# Side-chain swaps in a minibinder against a PadR family regulator

The target is a PadR family transcriptional regulator from Methanobrevibacter, possibly a single domain of it. Its site is mostly helical, and the binder is an 86-residue miniprotein with four helices.

Target sequence: MDDYKSDIQKDYSEVVRNNLIINHYVKGMSRFLILWIVKYNGSIHGYGILKELDKFFSTFIKEQSLKKSNPSNIYPILNKMEESGILVSELRIENNKKIKYFKITPDGEYLLEYIYSRFDVIHNNPQWKLLFEDMDKMI

Starting binder: MFFFLLPIIALLSSSSSDDDGDDEKKKEKKKFAIKFIVFFVVFKFVLDGDEEEAKKVIKALKKLVDDDDKKYVDENYEEFKELFGV

Here is the predicted structure of the unmutated complex.
Amino acid sequence: MDDYKSDIQKDYSEVVRNNLIINHYVKGMSRFLILWIVKYNGSIHGYGILKELDKFFSTFIKEQSLKKSNPSNIYPILNKMEESGILVSELRIENNKKIKYFKITPDGEYLLEYIYSRFDVIHNNPQWKLLFEDMDKMI
Amino acid sequence: MFFFLLPIIALLSSSSSDDDGDDEKKKEKKKFAIKFIVFFVVFKFVLDGDEEEAKKVIKALKKLVDDDDKKYVDENYEEFKELFGV
């Protein structure tokens, strides 16, 4: 029990220093964005997903607030999403090369719709709407 | 618009600087922020298989929220795990 209280104080300090909550949130958001990118394009290869994802974070990358995504980060994520059944892949031959294309599955479509419903709750909340409007004025 | 950062910003703003305002509206903003943060933390955990890291993040989030909200964090964590089949 005493170790738990000490861990709380240490964990809070580490959260602030290491941006633990922010980092995990952004990484989770990236997985949602990947799901959307794949659905919106119908089918798309891994490098295409990487390029589309960078568009969402381009401002933060330019500011050096986030590092640019690289293939070694994206392909393990795509493989796990396929293992989870929310994406499926197929090989296609383009210019004599085998390229892996990803598509969304019915389970992935359901998950994406659920996420949309969570954003809809926030978007329709009057206090969140006021916050968004205030932020838009600052831009 | 950077709406994906707004839940985090709102949560941190509510915990660090508030003393006068409509408490009910502030509670609603915190609840939306908690739900949103917990959702994407669980989403990452489910896809990555990294429950130990997710539990560390949840523990850290509980330190940033009021005692009344700690139960809400745990409830959302379990709700989203059930949603994702874990």

All structures and binding effects described here are computed, not measured. Each mutant is made from and compared with the current lead, initially the starting binder.

## 1. I37T and L47M

The I37T/L47M mutant is predicted to engage the target less strongly than the current lead. On binder helix 2, Ile37 grazes target Ile21 and Tyr25, while Leu47 rests against target Arg31, Met81 and Ile86. The mutant cannot be placed reliably, so disturbed packing at either position is only a possible cause. Neither swap is kept.

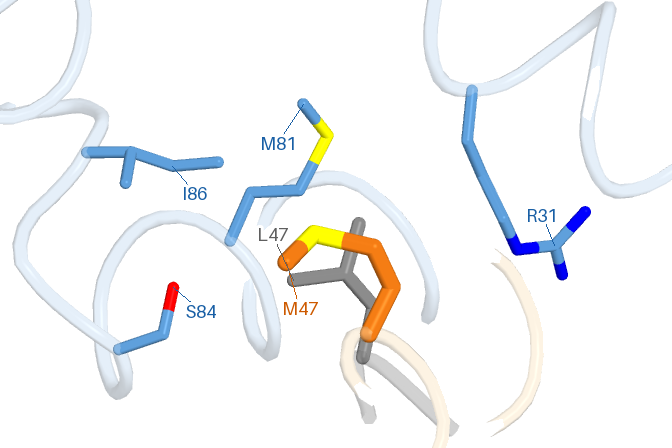
L47M beside target Arg31, Met81, Ser84 and Ile86, with the old side chain gray, the new one orange and target residues blue. Only one of the repeated predictions is pictured each time, with dashes for its possible hydrogen bonds; the description keeps to bonds found in a majority of the models.

## 2. A33M and K63L

Predicted affinity for the A33M/K63L mutant falls sharply. Neither binder Ala33 (helix 2) nor Lys63 (helix 3) touches the target consistently, and the mutant's binding geometry is uncertain, so contacts do not explain the loss. The current lead stands.

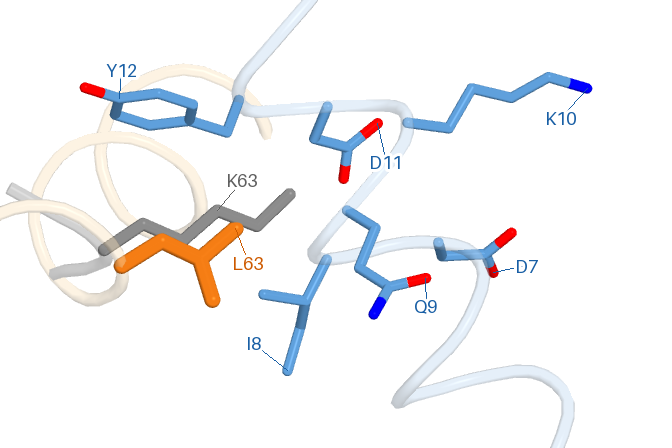
K63L, overlaid on the earlier design's pose, near target residues Asp7 to Tyr12.

## 3. F2I and L47E

Together, F2I and L47E are computed to be detrimental. Binder Phe2, in helix 1, lies against target Thr59 and Phe60, and binder Leu47 against target Arg31, Met81 and Ile86. Glutamate could in principle pair with the arginine, but may suit the two nonpolar neighbours poorly. No dependable complex is available to test this, and both swaps are dropped.

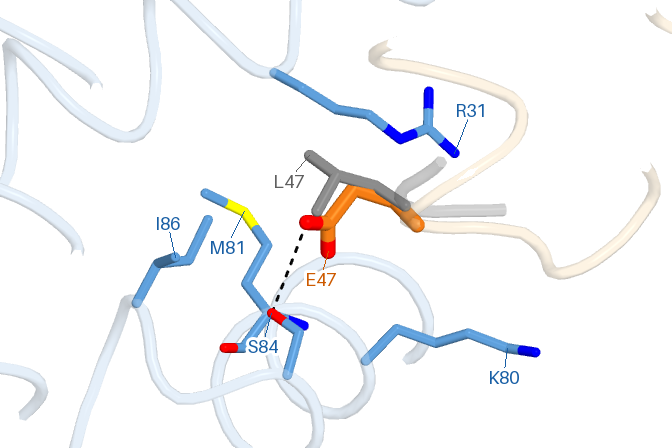
L47E with target Arg31, Lys80, Met81, Ser84 and Ile86.

## 4. E53T and K59R

Introduced into the current lead, E53T and K59R severely impair modelled binding. Both lie in binder helix 3, where Glu53 only brushes target His24 and Lys59 has no lasting partner. These sparse contacts do not account for the loss, and the mutant's position is unresolved. It is discarded.

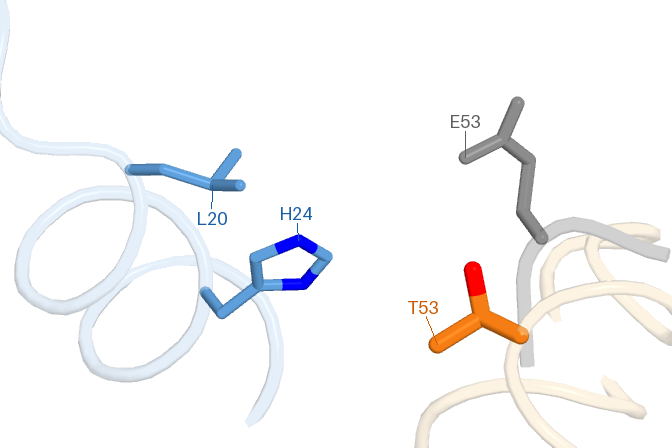
E53T with target Leu20 and His24.

## 5. F40Y, F43V and F80Y

The F40Y/F43V/F80Y mutant is expected to bind far less strongly than the current lead. In binder helix 2, Phe40 nestles among target Tyr25, Gly28, Met29, Phe32 and Phe119, and binder Phe43 meets target Arg31, Phe32 and Leu111. Binder Phe80, in helix 4, skims target Tyr114.

A hydroxyl at position 40 may be costly to bury, and valine at 43 may leave a gap. The mutant has no trustworthy placement, however, and the three effects cannot be separated. None of the swaps is retained.

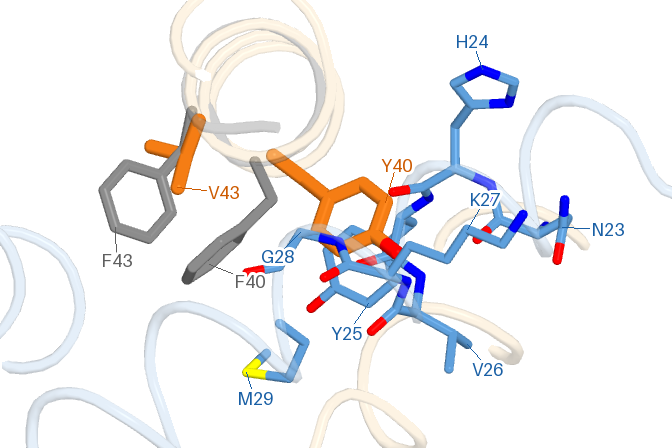
F40Y and F43V, overlaid on the earlier design's pose, with target residues Asn23 to Met29.

## 6. E53Q

Predicted affinity for the E53Q mutant goes down. Glutamine preserves the size of binder Glu53 but removes its charge near target His24. Although the new contacts cannot be assigned, this single swap suggests that the carboxylate matters, consistent with the loss in the mutant containing E53T. Glu53 stays.

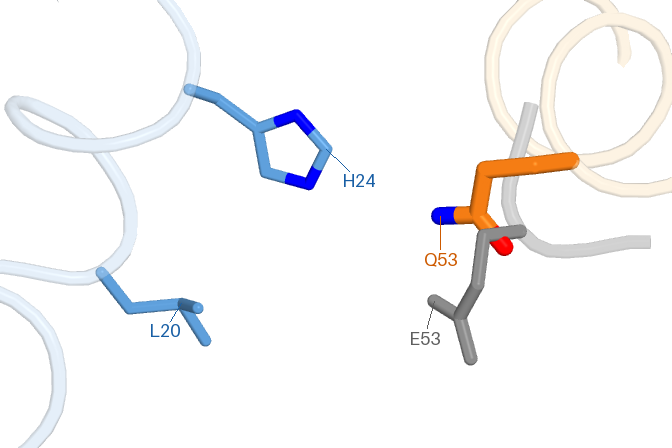
E53Q with target Leu20 and His24.

## 7. P7M

The computed verdict on P7M is strongly detrimental. Binder Pro7, in helix 1, makes only glancing contact with target Tyr25 and Trp128, and the mutant settles into no clear binding mode. Proline may set a local backbone shape that positions its neighbours, or methionine may be too long for the space. Pro7 is retained.

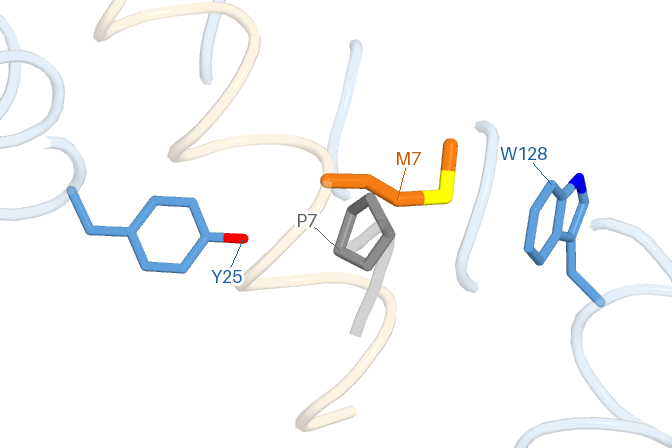
P7M with target Tyr25 and Trp128.

## 8. F32M, K59Y and K63Y

Placed in the current lead, F32M, K59Y and K63Y greatly weaken predicted binding. Binder Phe32, in helix 2, leans on target Val121, Ile122 and Asn125, whereas the two lysines lack persistent target contacts. Losing the aromatic ring is a plausible cause, but the mutant's arrangement is uncertain, and earlier mutants altering either lysine also fare badly. The lead is unchanged.

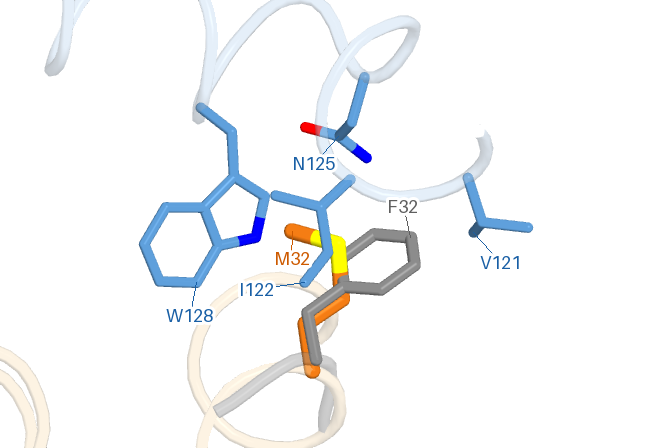
F32M, overlaid on the earlier design's pose, with target Val121, Ile122, Asn125 and Trp128.

## 9. K29M and L83F

The K29M/L83F mutant is predicted to engage the target more strongly than the current lead. In binder helix 2, Lys29 touches target Gln127, whereas its methionine replacement meets target Trp128. In helix 4, binder Leu83 reaches only target Tyr114, and phenylalanine adds target Tyr110 and Leu111.

Elsewhere, a close approach of like charges between binder Lys44 and target Arg31 disappears, as does a backbone hydrogen bond between binder Asp48 and target Lys80. Broader nonpolar packing probably helps, though neither swap is tested alone. This mutant becomes the current lead.

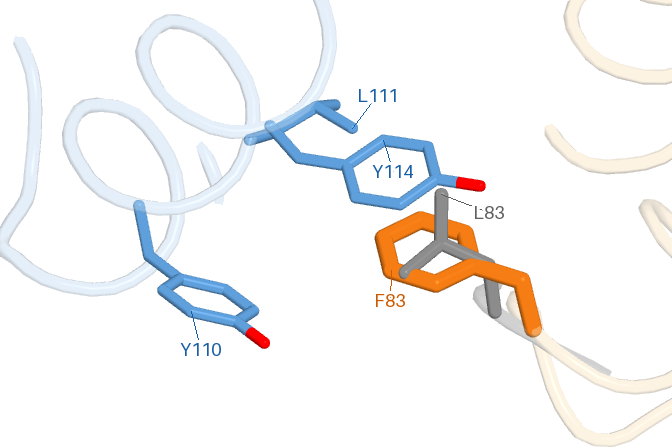
L83F with target Tyr110, Leu111 and Tyr114.

## 10. V57M

Predicted affinity for the V57M mutant drops steeply. Binder Val57, in helix 3, fits against target Leu20, Ile21 and His24. No reliable complex emerges with methionine, whose longer side chain may crowd these closely apposed helices. Val57 remains.

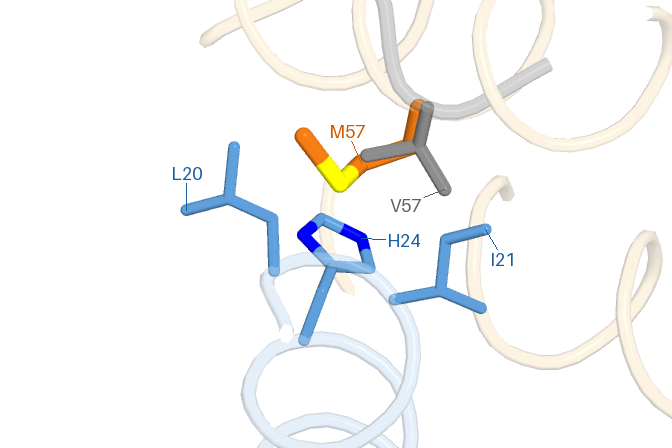
V57M with target Leu20, Ile21 and His24.

## 11. L12F

The L12F swap is computed to be beneficial. Binder Leu12, in helix 1, has no regular target contact, but phenylalanine reaches target Asn18 and Ile22. Target Trp128 also exchanges partners, losing binder Met29 and gaining binder Phe3. The larger ring appears to extend the interface onto surface that leucine misses, and the swap is carried forward.

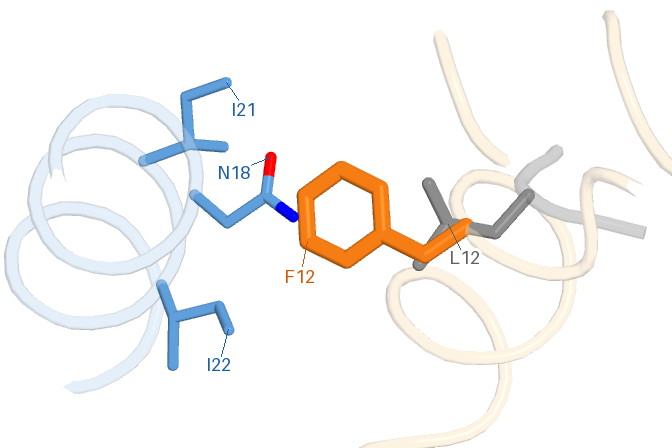
L12F with target Asn18, Ile21 and Ile22.

## 12. M29I

Swapped into the current lead, M29I leaves modelled binding about the same. Binder Met29 has no stable target contact in this lead, while isoleucine touches target Trp128. Binder Phe3 loses that tryptophan, and binder Leu6 gains target Phe132. The packing seems to be redistributed with little net effect, and methionine stays.

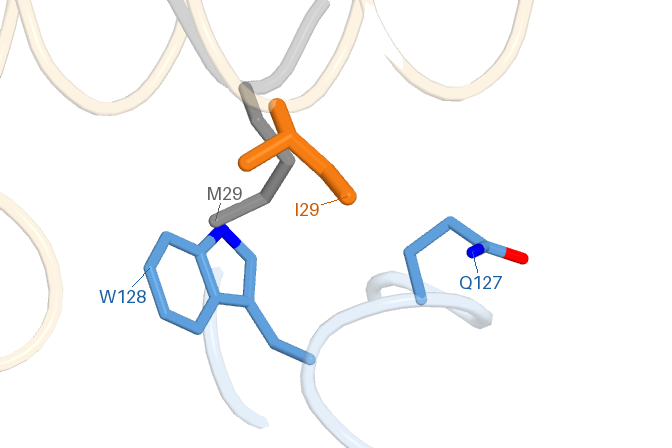
M29I with target Gln127 and Trp128.

## 13. K44E

The K44E mutant is expected to bind more strongly than the current lead. Binder Lys44, in helix 2, lies against target His24, Lys27 and Arg31. Glutamate keeps these neighbours and adds a hydrogen bond to His24. Binder Glu53 now also hydrogen-bonds to that histidine, and target Trp128 returns from binder Phe3 to binder Met29.

An acidic side chain probably suits this basic patch better than lysine does, even without forming a salt bridge. K44E joins the lead.

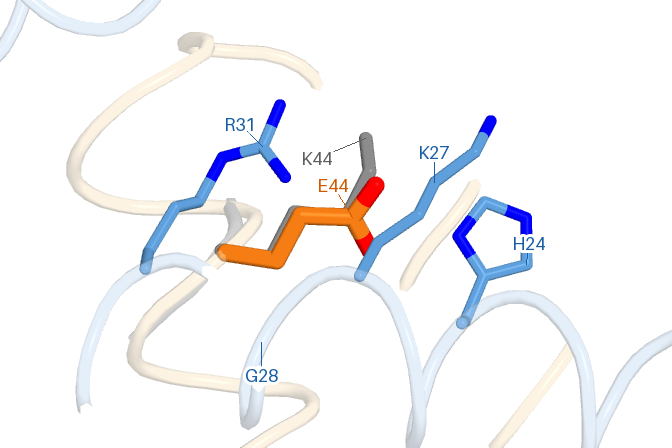
K44E with target His24, Lys27, Gly28 and Arg31.

## 14. F36K

Predicted affinity for the F36K mutant is much lower. Binder Phe36, in helix 2, contacts target Tyr25 and Phe119. Lysine keeps Phe119 and hydrogen-bonds to the backbone of target Arg118, but loses Tyr25. The new bond apparently cannot repay the lost aromatic packing and the cost of a charge in nonpolar surroundings. The swap is rejected.

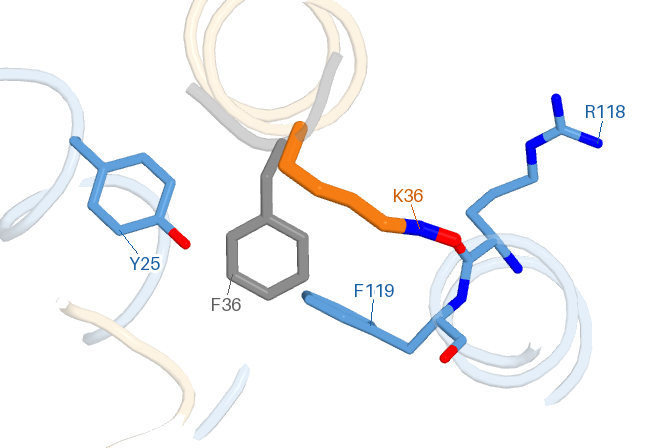
F36K with target Tyr25, Arg118 and Phe119.

## 15. K25L, F32W and K35E

The computed verdict on K25L, F32W and K35E, all in binder helix 2, is beneficial. Glutamate at 35 replaces a like-charge encounter with target Arg118 by a salt bridge, while still touching target Phe119. Tryptophan at 32 keeps the phenylalanine's contact with target Trp128 and trades target Ile122 for Val121. Leucine at 25 lightly brushes target Asn125, Gln127 and Trp128, where lysine has no consistent partner. Binder Phe80 also gains target Arg118 and Phe119.

Charge reversal is an attractive explanation, but no mutant isolates it. All three swaps are adopted.

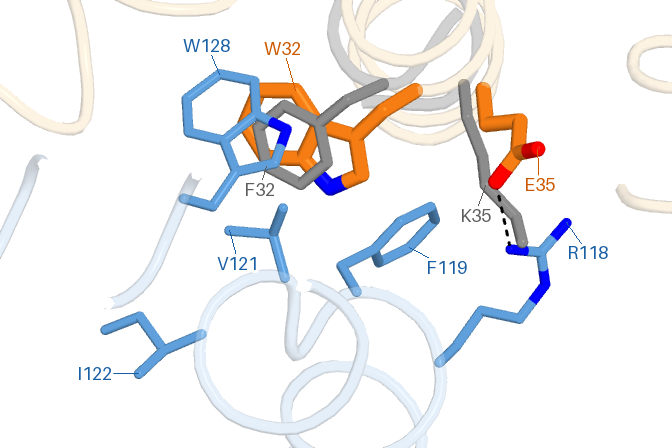
F32W and K35E with target Arg118, Phe119, Val121, Ile122 and Trp128.

## 16. F43R

Introduced into the current lead, F43R severely impairs predicted binding. Binder Phe43 sits among target Arg31, Phe32, Ile86 and Leu111, and the mutant cannot be positioned with confidence. Arginine would bring a positive charge into a largely nonpolar pocket beside another arginine. A need for a bulky nonpolar residue would fit both this result and the mutant containing F43V. Phe43 is kept.

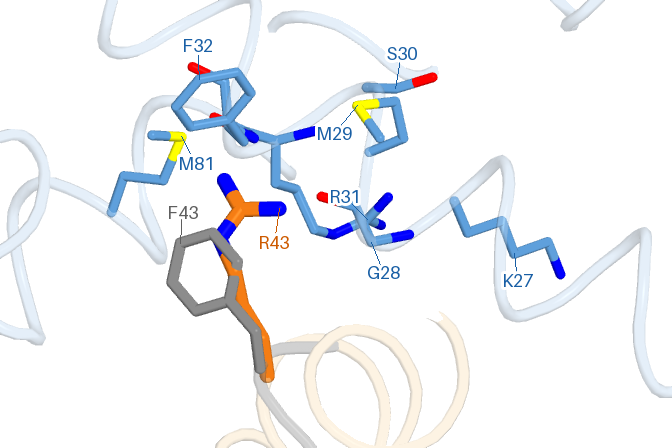
F43R, overlaid on the earlier design's pose, with target residues Lys27 to Phe32 and Met81.

## The resulting design

The best design is mutant 15, which carries L12F, K25L, K29M, F32W, K35E, K44E and L83F. Its predicted binding is far better than that of the starting binder, and its interface is modelled with confidence.

Final binder: MFFFLLPIIALFSSSSSDDDGDDELKKEMKKWAIEFIVFFVVFEFVLDGDEEEAKKVIKALKKLVDDDDKKYVDENYEEFKEFFGV

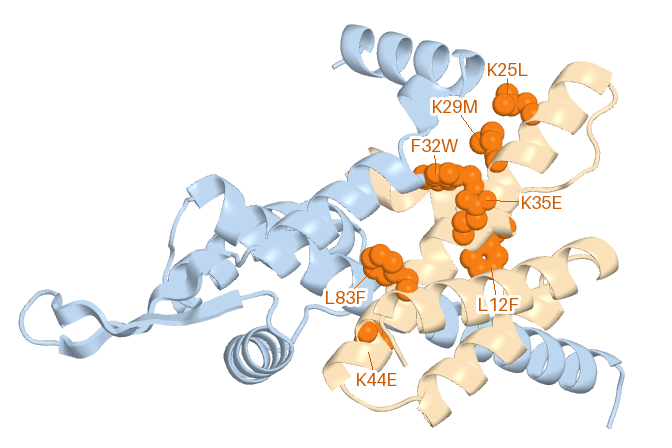
The whole final complex, with the target pale blue, the binder pale orange and side chains that differ from the start as orange spheres.

## What the predictions favor

The predictions favor an aromatic core on binder helix 2. Its Phe36, Phe39, Phe40 and Phe43 cover a nonpolar surface that includes target Tyr25, Met29, Phe32, Leu111, Ile115 and Phe119. Further rings extend this core: binder Phe12 against target Asn18 and Ile22, binder Trp32 against target Val121 and Trp128, and binder Phe83 against target Tyr110, Leu111 and Tyr114. Of these additions, only Phe12 is tested alone. At binder position 29, methionine and isoleucine serve about equally.

Around the core, acidic side chains are preferred. Binder Glu44 and Glu53 hydrogen-bond to target His24, binder Asp48 pairs with target Arg31, and binder Glu35 and Glu79 pair with target Arg118.

The clearest changes to avoid in the binder are positive charges at 36 or 43, methionine in place of the compact Pro7 or Val57, and loss of the charge at 53. Replacing binder Phe40 or Leu47 also looks unfavorable, although that evidence comes only from combined swaps.